# Mutating a nanobody against a DUF3489 domain-containing protein

Target, a DUF3489 domain-containing protein from Comamonadaceae: MVKRVKPAPAQTPEITTTKQSQLITLLRSAAGASMEQMMALTGWQPHTVRGMLSGSLRKRLGLDVQCQRVDGVHLYRIVEAAAA

Starting nanobody, numbered sequentially along the chain: QVQLQESGGGLVQAGGSLRLSCAASGTSSSIRYAGWYRQAPGKERELVAGILSNGGTNYADSVKSRFTISRDNAKNTVYLQMNSLKPEDTAVYYCAAIDEANPRPVYWGQGTQVTVSS

Folding the sequences together gives this model.
């Protein structure tokens, strides 16, 4: 267990990423994301965002995307599983 | 409450360049995501470019290779360098941002006009 860490963030080059990858990055943060934020990041309509969450993230990738209502807003977050 | 202020718009000849700036104030946290959007008269607002805090970028096909999004975390500012401008790039350009502290709203600027004359 020597060097398995990701590249250092201090020198991140400009790398074009997919909208799916960017959405996952947003959802993995402690703050999570609202539908409005996911729509802004992707440029997608709500139905398309929901399809990505359920079809791609949850079903295909097996990510634990949880939704919690906080102060009248649905917040989405990827919960990191302790173990499979 | 976060406020975004766009600047750098104006009138420019086709083939010219402009650099847009979007300065965030009213928060002590970093911006998790920032994007530039544009809306031409009679058109829907479209995503032009976006950047995550990890440096990942995304561009609309129509601006790829001509526009570059970047950020300066020390100034809490996001930039859009626009090169080889075309009359079709004429629009009001809006900055949008998501801060790290508040996951609910998307913050929007008031917009800055970019006009490209032929």
């Amino acid at each position: 267990m020597v060097k398995r860490v990701k590249p250092a963030p201090a020198q991140t080059p400009e790398i074009t990423t997919t909208k799916q990858s960017q959405l996952i990055t947003l959802l993995r943060s402690a703050a999570g994301a609202s539908m409005e934020q996911m729509m802004a990041l992707t440029g997608w309509q709500p139905h398309t965002v929901r399809g990505m969450l359920s079809g791609s993230l949850r079903k295909r990738l097996g990510l634990d995307v949880q939704c919690q209502r906080v102060d009248g807003v649905h917040l989405y977050r990827i919960v990191e599983a302790a173990a499979a | 409450q976060v406020q975004l202020q766009e600047s750098g718009g104006g009138l420019v000849q086709a083939g010219g360049s402009l650099r847009l700036s979007c300065a965030a104030s009213g928060t002590s946290s970093s911006i998790r995501y920032a994007g530039w959007y544009r809306q031409a008269p009679g058109k829907e607002r479209e995503l032009v470019a976006g950047i995550l805090s990890n440096g990942g970028t995304n561009y609309a096909d129509s601006v790829k290779s001509r526009f570059t999004i970047s950020r300066d975390n020390a100034k809490n500012t996001v930039y859009l360098q626009m090169n080889s401008l075309k009359p079709e790039d004429t629009a009001v350009y809006y900055c949008a941002a998501i801060d790290e502290a508040n996951p609910r709203p998307v913050y929007w600027g008031q917009g800055t006009q970019v006009t490209v004359s032929s």

All structures and binding effects are computed, not measured.

Round 1. The starting nanobody receives R32->I/I98->L/P103->A. In CDR1, R32 rests on target L26 and hydrogen-bonds to L26, S29, G32 and Q37. In CDR3, I98 contacts target L26 and Q37, and P103 contacts Q37 and L75. The mutations are expected to leave binding about unchanged, so the starting design remains the incumbent. I32 keeps only the L26 packing, while L98 gains target L41 and A103 trades Q37 for A31. Added packing may offset lost hydrogen bonds.

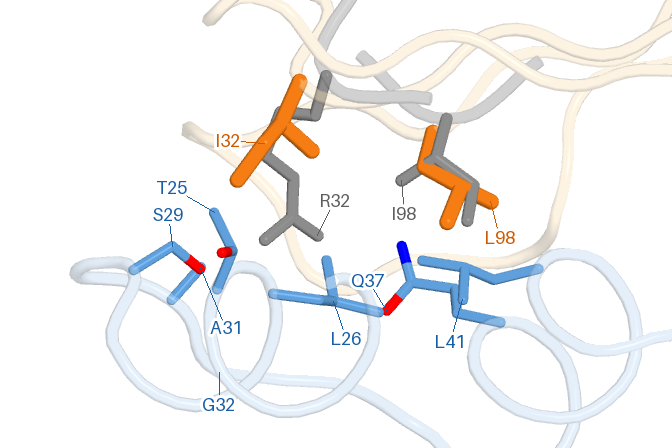
R32->I/I98->L near target L26, Q37 and L41, with old side chains gray, new ones orange and target residues blue. Each close-up shows one of several predicted models, with close polar atoms joined by dashes; some don't hold up in repeat predictions, and the text doesn't count them.

Round 2. P105->A replaces a CDR3 proline whose backbone hydrogen-bonds to target Q37. The variant is predicted to bind more strongly, and it becomes the incumbent. A105 keeps that bond and nanobody I98 loses target L26, so the contacts do not explain the gain. Removing the proline ring may let the loop settle more comfortably.

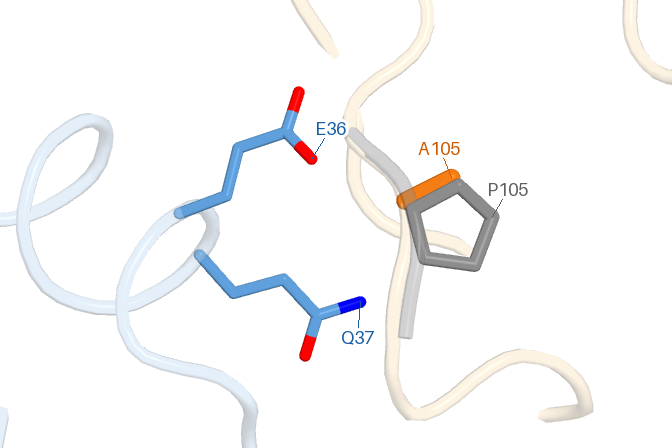
P105->A beside target E36 and Q37.

Round 3. R104->N shortens a CDR3 residue that forms a salt bridge with target D71, hydrogen-bonds to S34 and V70, and lies against V73. Per the model, the mutation probably lowers affinity, and it is dropped. N104 retains only V73, and neighboring N102 and P103 lose bonds to target Q37 and S34. Asparagine seems too short for this site and has no charge to pair with D71.

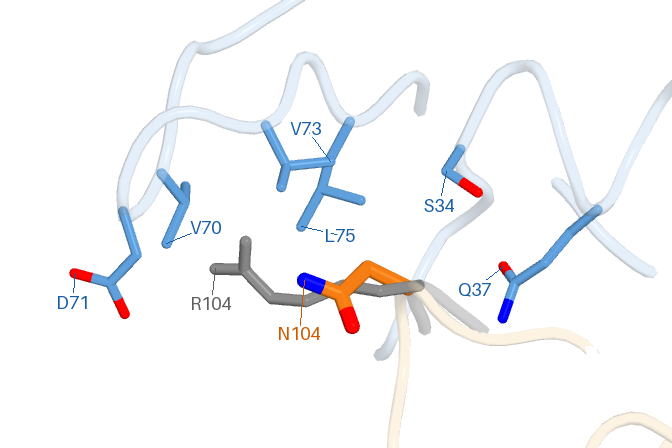
R104->N with target S34, V70, D71 and V73.

Round 4. R32->E/G56->L alters the arginine at target L26 and a CDR2 glycine whose backbone bonds to target Q22. The pair likely disfavors complex formation strongly and is discarded. Both new residues only graze the target, and nanobody T57 loses its backbone bonds to target I15 and T17. Two anchors appear to loosen, though the mutations' shares cannot be separated.

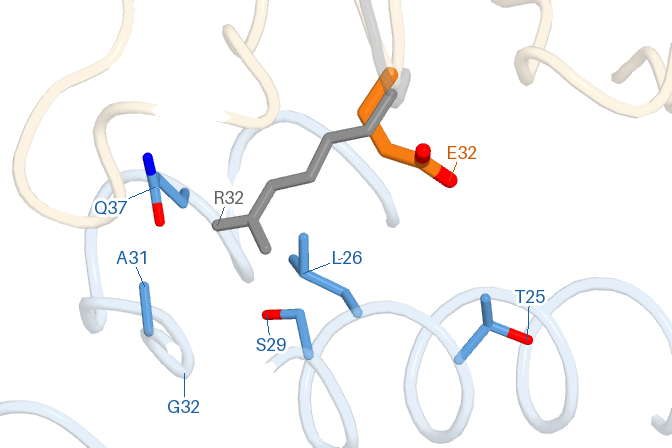
R32->E near target L26, S29, G32 and Q37.

Round 5. Y33->F/D99->T changes a CDR1 tyrosine resting on target L41 and a CDR3 aspartate with no lasting contact. The pair is expected to strengthen the complex and is carried forward. F33 still rests on L41, and T99 makes no steady contact. Losing a hydroxyl may suit the nonpolar leucine, but removing the aspartate's charge could matter as well.

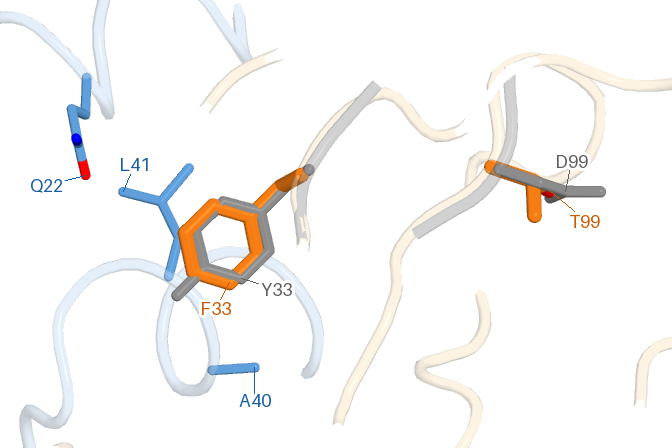
Y33->F/D99->T with target Q22, A40 and L41.

Round 6. Y59->F/P103->G changes a CDR2 residue without stable contact and the proline that sits against target A31 and L75 and bonds to the S34 backbone. The variant is predicted to bind more weakly than the incumbent, which stays. F59 remains unengaged, while G103 keeps the bond but loses the packing. That loss, with glycine's flexibility, is a plausible cause.

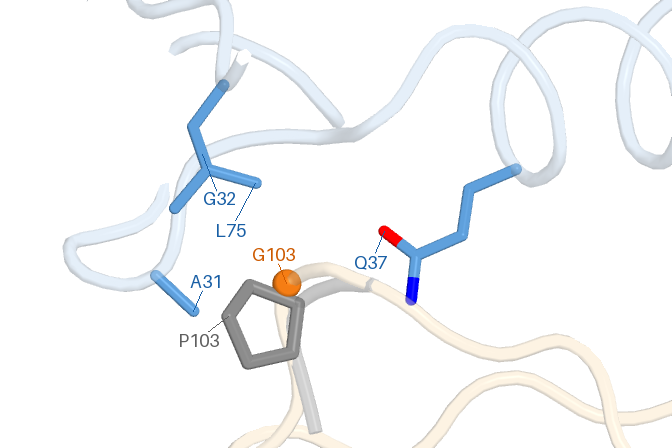
P103->G near target A31 and L75.

Round 7. G56->D adds an acidic side chain where the nanobody backbone bonds to target Q22. Per the model, affinity probably changes little, and the incumbent stands. D56 lies against Q22 while the backbone bond passes to nanobody T57, apparently an even exchange.

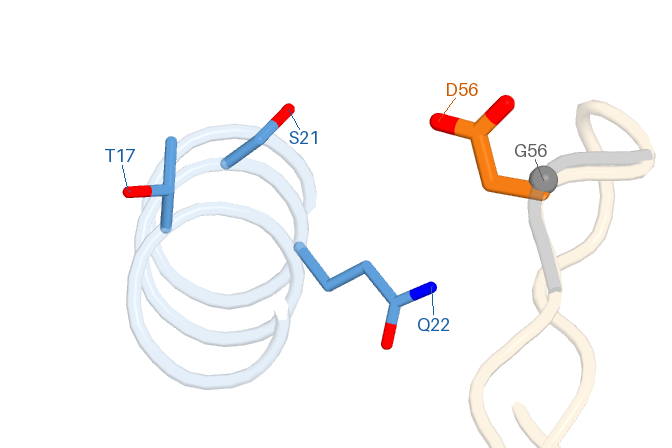
G56->D near target T17, S21 and Q22.

Round 8. R32->W/V106->H replaces the arginine at target L26, S29 and G32 and a CDR3 valine nestled against target E36, Q37 and A40. The pair likely disfavors complex formation severely and is dropped. No reliable binding arrangement emerges, so new contacts cannot be read. Either ring might crowd its site.

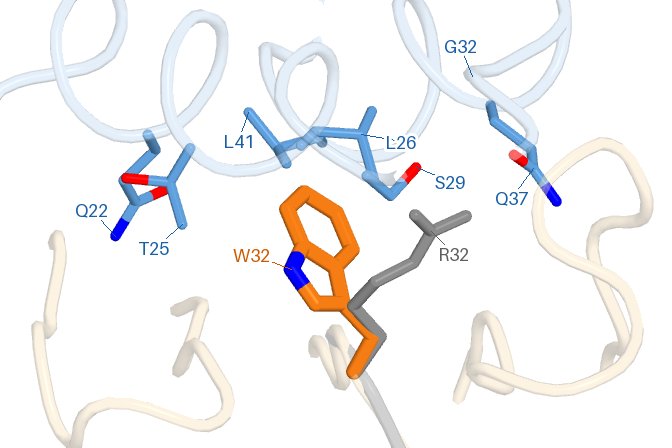
R32->W laid onto the incumbent's pose, near target L26, S29 and G32.

Round 9. N54->L/T57->N/R104->K changes a CDR2 residue brushing target T25, another bonded to the T17 backbone, and the arginine paired with D71. The combination is expected to strengthen the complex and becomes the incumbent. L54 still only brushes T25, and K104 preserves the arginine's contacts. N57 pairs with the backbone of both target I15 and T17, while nanobody N58 and P103 gain bonds to target T17 and Q37. Firmer backbone pairing may explain the gain, though no mutation is tested alone.

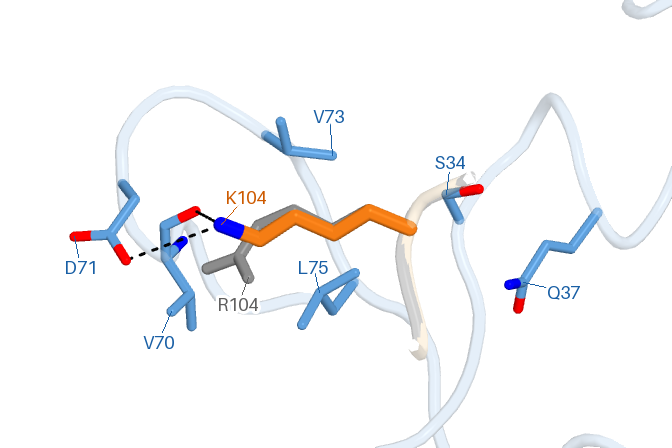
R104->K with target S34, V70, D71 and V73.

Round 10. G55->K/N57->L/K104->Q alters a CDR2 glycine skimming target T25, the asparagine at I15 and T17, and the lysine at D71. The variant is predicted to bind more weakly and is set aside. K55 grazes target E14 and I15, and L57 keeps the backbone pairing, although N58 loses its T17 bond. Q104 retains every contact except the salt bridge, which, together with round 3, suggests that positive charge matters here.

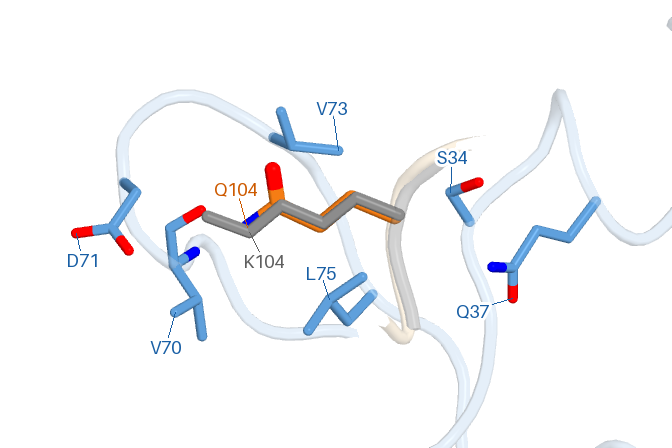
K104->Q with target S34, V70, D71 and V73.

Round 11. G56->E places a longer acid at the glycine bonded to target Q22. Per the model, affinity probably stays about level, so the incumbent is kept. E56 holds Q22 and adds a hydrogen bond to target T18, but nanobody N57 and N58 lose their bonds to T17. The gain and losses seem to cancel.

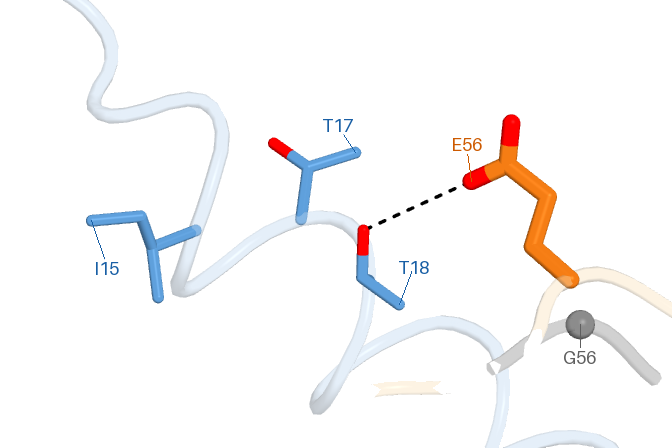
G56->E near target I15, T17 and T18.

Round 12. N57->I/P103->V puts branched side chains at the residue paired with target I15 and T17 and the proline contacting A31, S34, Q37 and L75. The pair likely disfavors complex formation and is not kept. I57 preserves the pairing, while V103 loses only the S34 bond. Valine may hold the loop less well than proline, but I57 could also contribute.

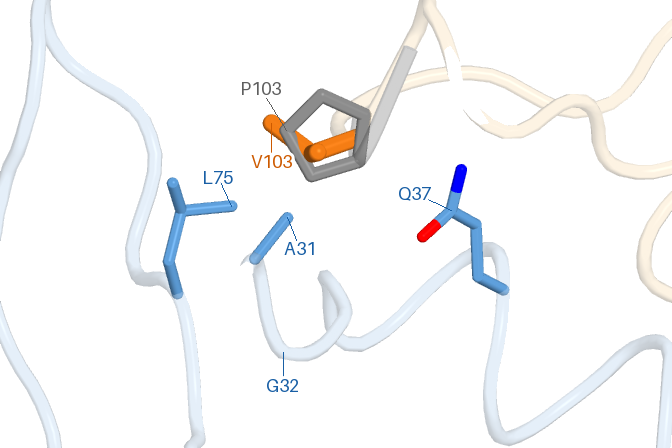
P103->V near target A31, Q37 and L75.

Round 13. F33->Y/N57->S/N58->F changes the ring on target A40 and L41, the residue paired with I15 and T17, and its CDR2 neighbor at T17 and K19. The combination is expected to weaken the complex greatly and is discarded. Y33 keeps only L41, S57 disengages, and F58 moves to target Q22 and L41. Framework L47 also leaves target T42 and G43. The bulky F58 may displace this side of the interface.

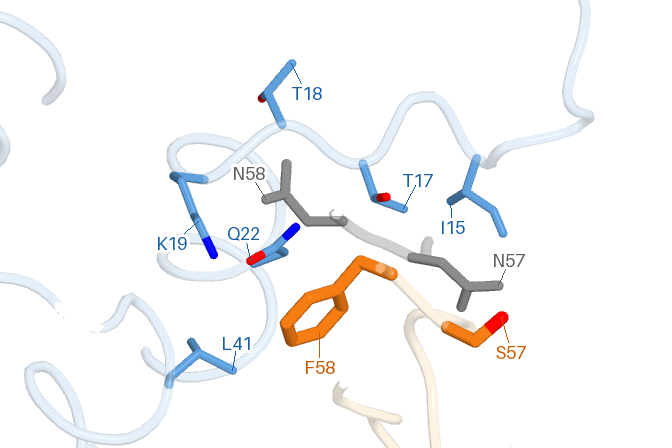
N57->S/N58->F near target I15, T17, K19, Q22 and L41.

Round 14. F33->M/N57->S again changes the residues at target A40 and L41 and at I15 and T17. The variant is predicted to bind far more weakly, and the incumbent stays. Both new residues keep these contacts, although nanobody N58 shifts from target T17 to Q22 and P103 loses S34. These modest changes do not readily explain so large a drop.

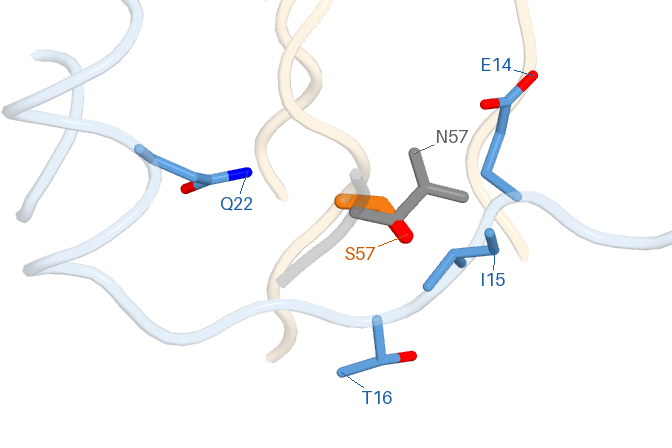
N57->S near target I15, T16 and Q22.

Round 15. L54->Y/N57->E/A105->H changes residues that respectively brush target T25, pair with I15 and T17, and bond to Q37. Per the model, affinity probably falls sharply, and the variant is dropped. The nanobody shifts position: H105 keeps Q37, but Y54 loses contact, E57 merely grazes target Q22, and N58 leaves T17 and K19. The release of CDR2 is a likely cause.

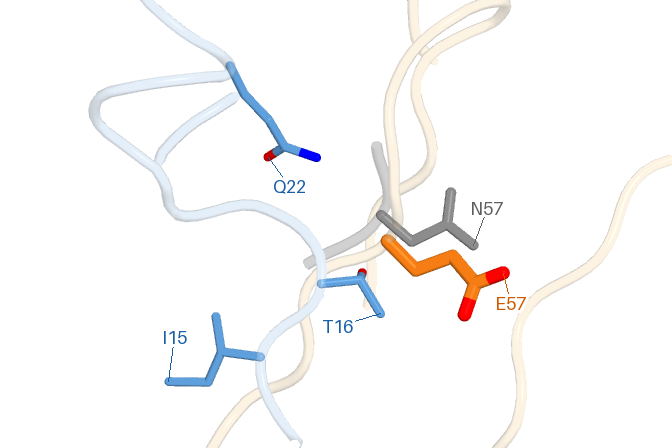
N57->E near target I15, T16 and Q22.

Round 16. N57->L/Y59->P/P103->N alters the residue paired with target I15 and T17, a tyrosine skimming T16, and the proline at A31, S34, Q37 and L75. The combination likely disfavors complex formation and is not retained. N103 swaps the Q37 bond for one to A31, while L57 and P59 make no steady contact. Since L57 kept its pairing in round 10, P59 may be distorting CDR2.

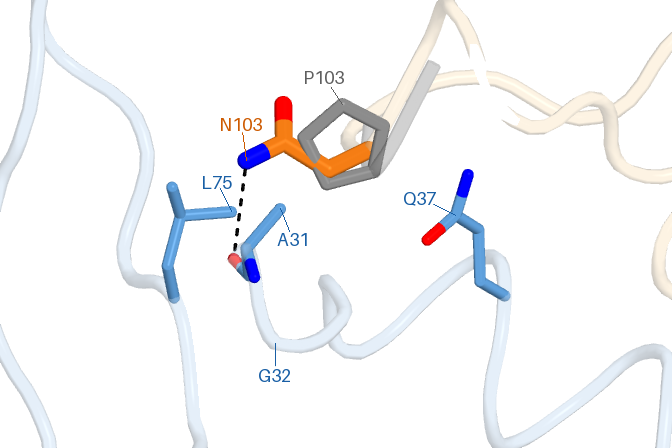
P103->N near target A31, Q37 and L75.

Round 17. R32->G/N57->S changes the arginine at target L26 and S29 and the asparagine at I15 and T17. The pair is expected to weaken the complex greatly, leaving the incumbent in place. Nanobody G32 loses contact, while S57 keeps its pairing. The missing side chain probably costs packing, but S57 appears in other large drops and may share responsibility.

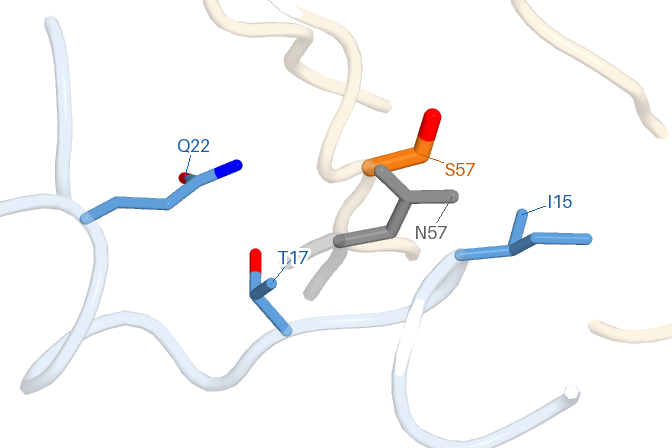
N57->S near target I15, T17 and Q22.

The best design comes from round 9 and carries Y33->F/N54->L/T57->N/D99->T/R104->K/P105->A. It has a confidently modelled interface and is predicted to bind far better than the starting nanobody.

Final sequence: QVQLQESGGGLVQAGGSLRLSCAASGTSSSIRFAGWYRQAPGKERELVAGILSLGGNNYADSVKSRFTISRDNAKNTVYLQMNSLKPEDTAVYYCAAITEANPKAVYWGQGTQVTVSS

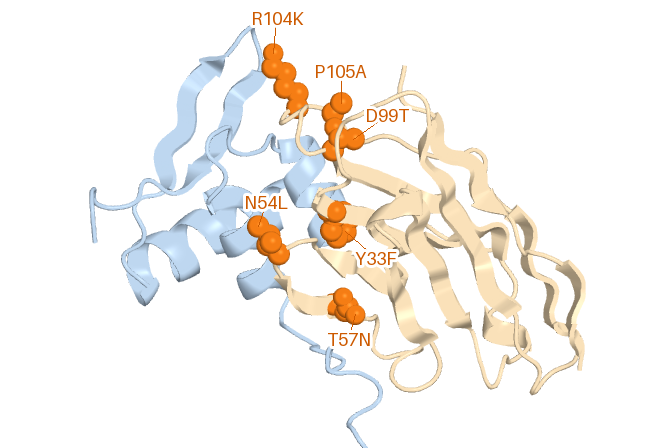
The final complex, with the target pale blue, the nanobody pale orange and side chains that differ from the start as orange spheres.

The predictions favor nonpolar packing on the target's helices, flanked by backbone hydrogen bonds. Nanobody F33, Y37, L52 and V106 cover target A40, L41 and nearby residues, with L47 against T42 and G43. Position 32 appears to need a side chain that packs on target L26. Arginine serves and isoleucine is tolerated in one combination, whereas glutamate, tryptophan and glycine each occur in variants with much weaker predicted binding.

In CDR3, the predictions favor lysine or arginine over neutral amides at 104 to pair with target D71, alanine over proline at 105, and retaining P103 against target A31 and L75. In CDR2, they favor keeping N57 and N58 along target I15 to K19, although these positions are only changed alongside other mutations. Acids at 56 bring no clear predicted gain, and combinations that pull this loop off the target's backbone are consistently disfavored.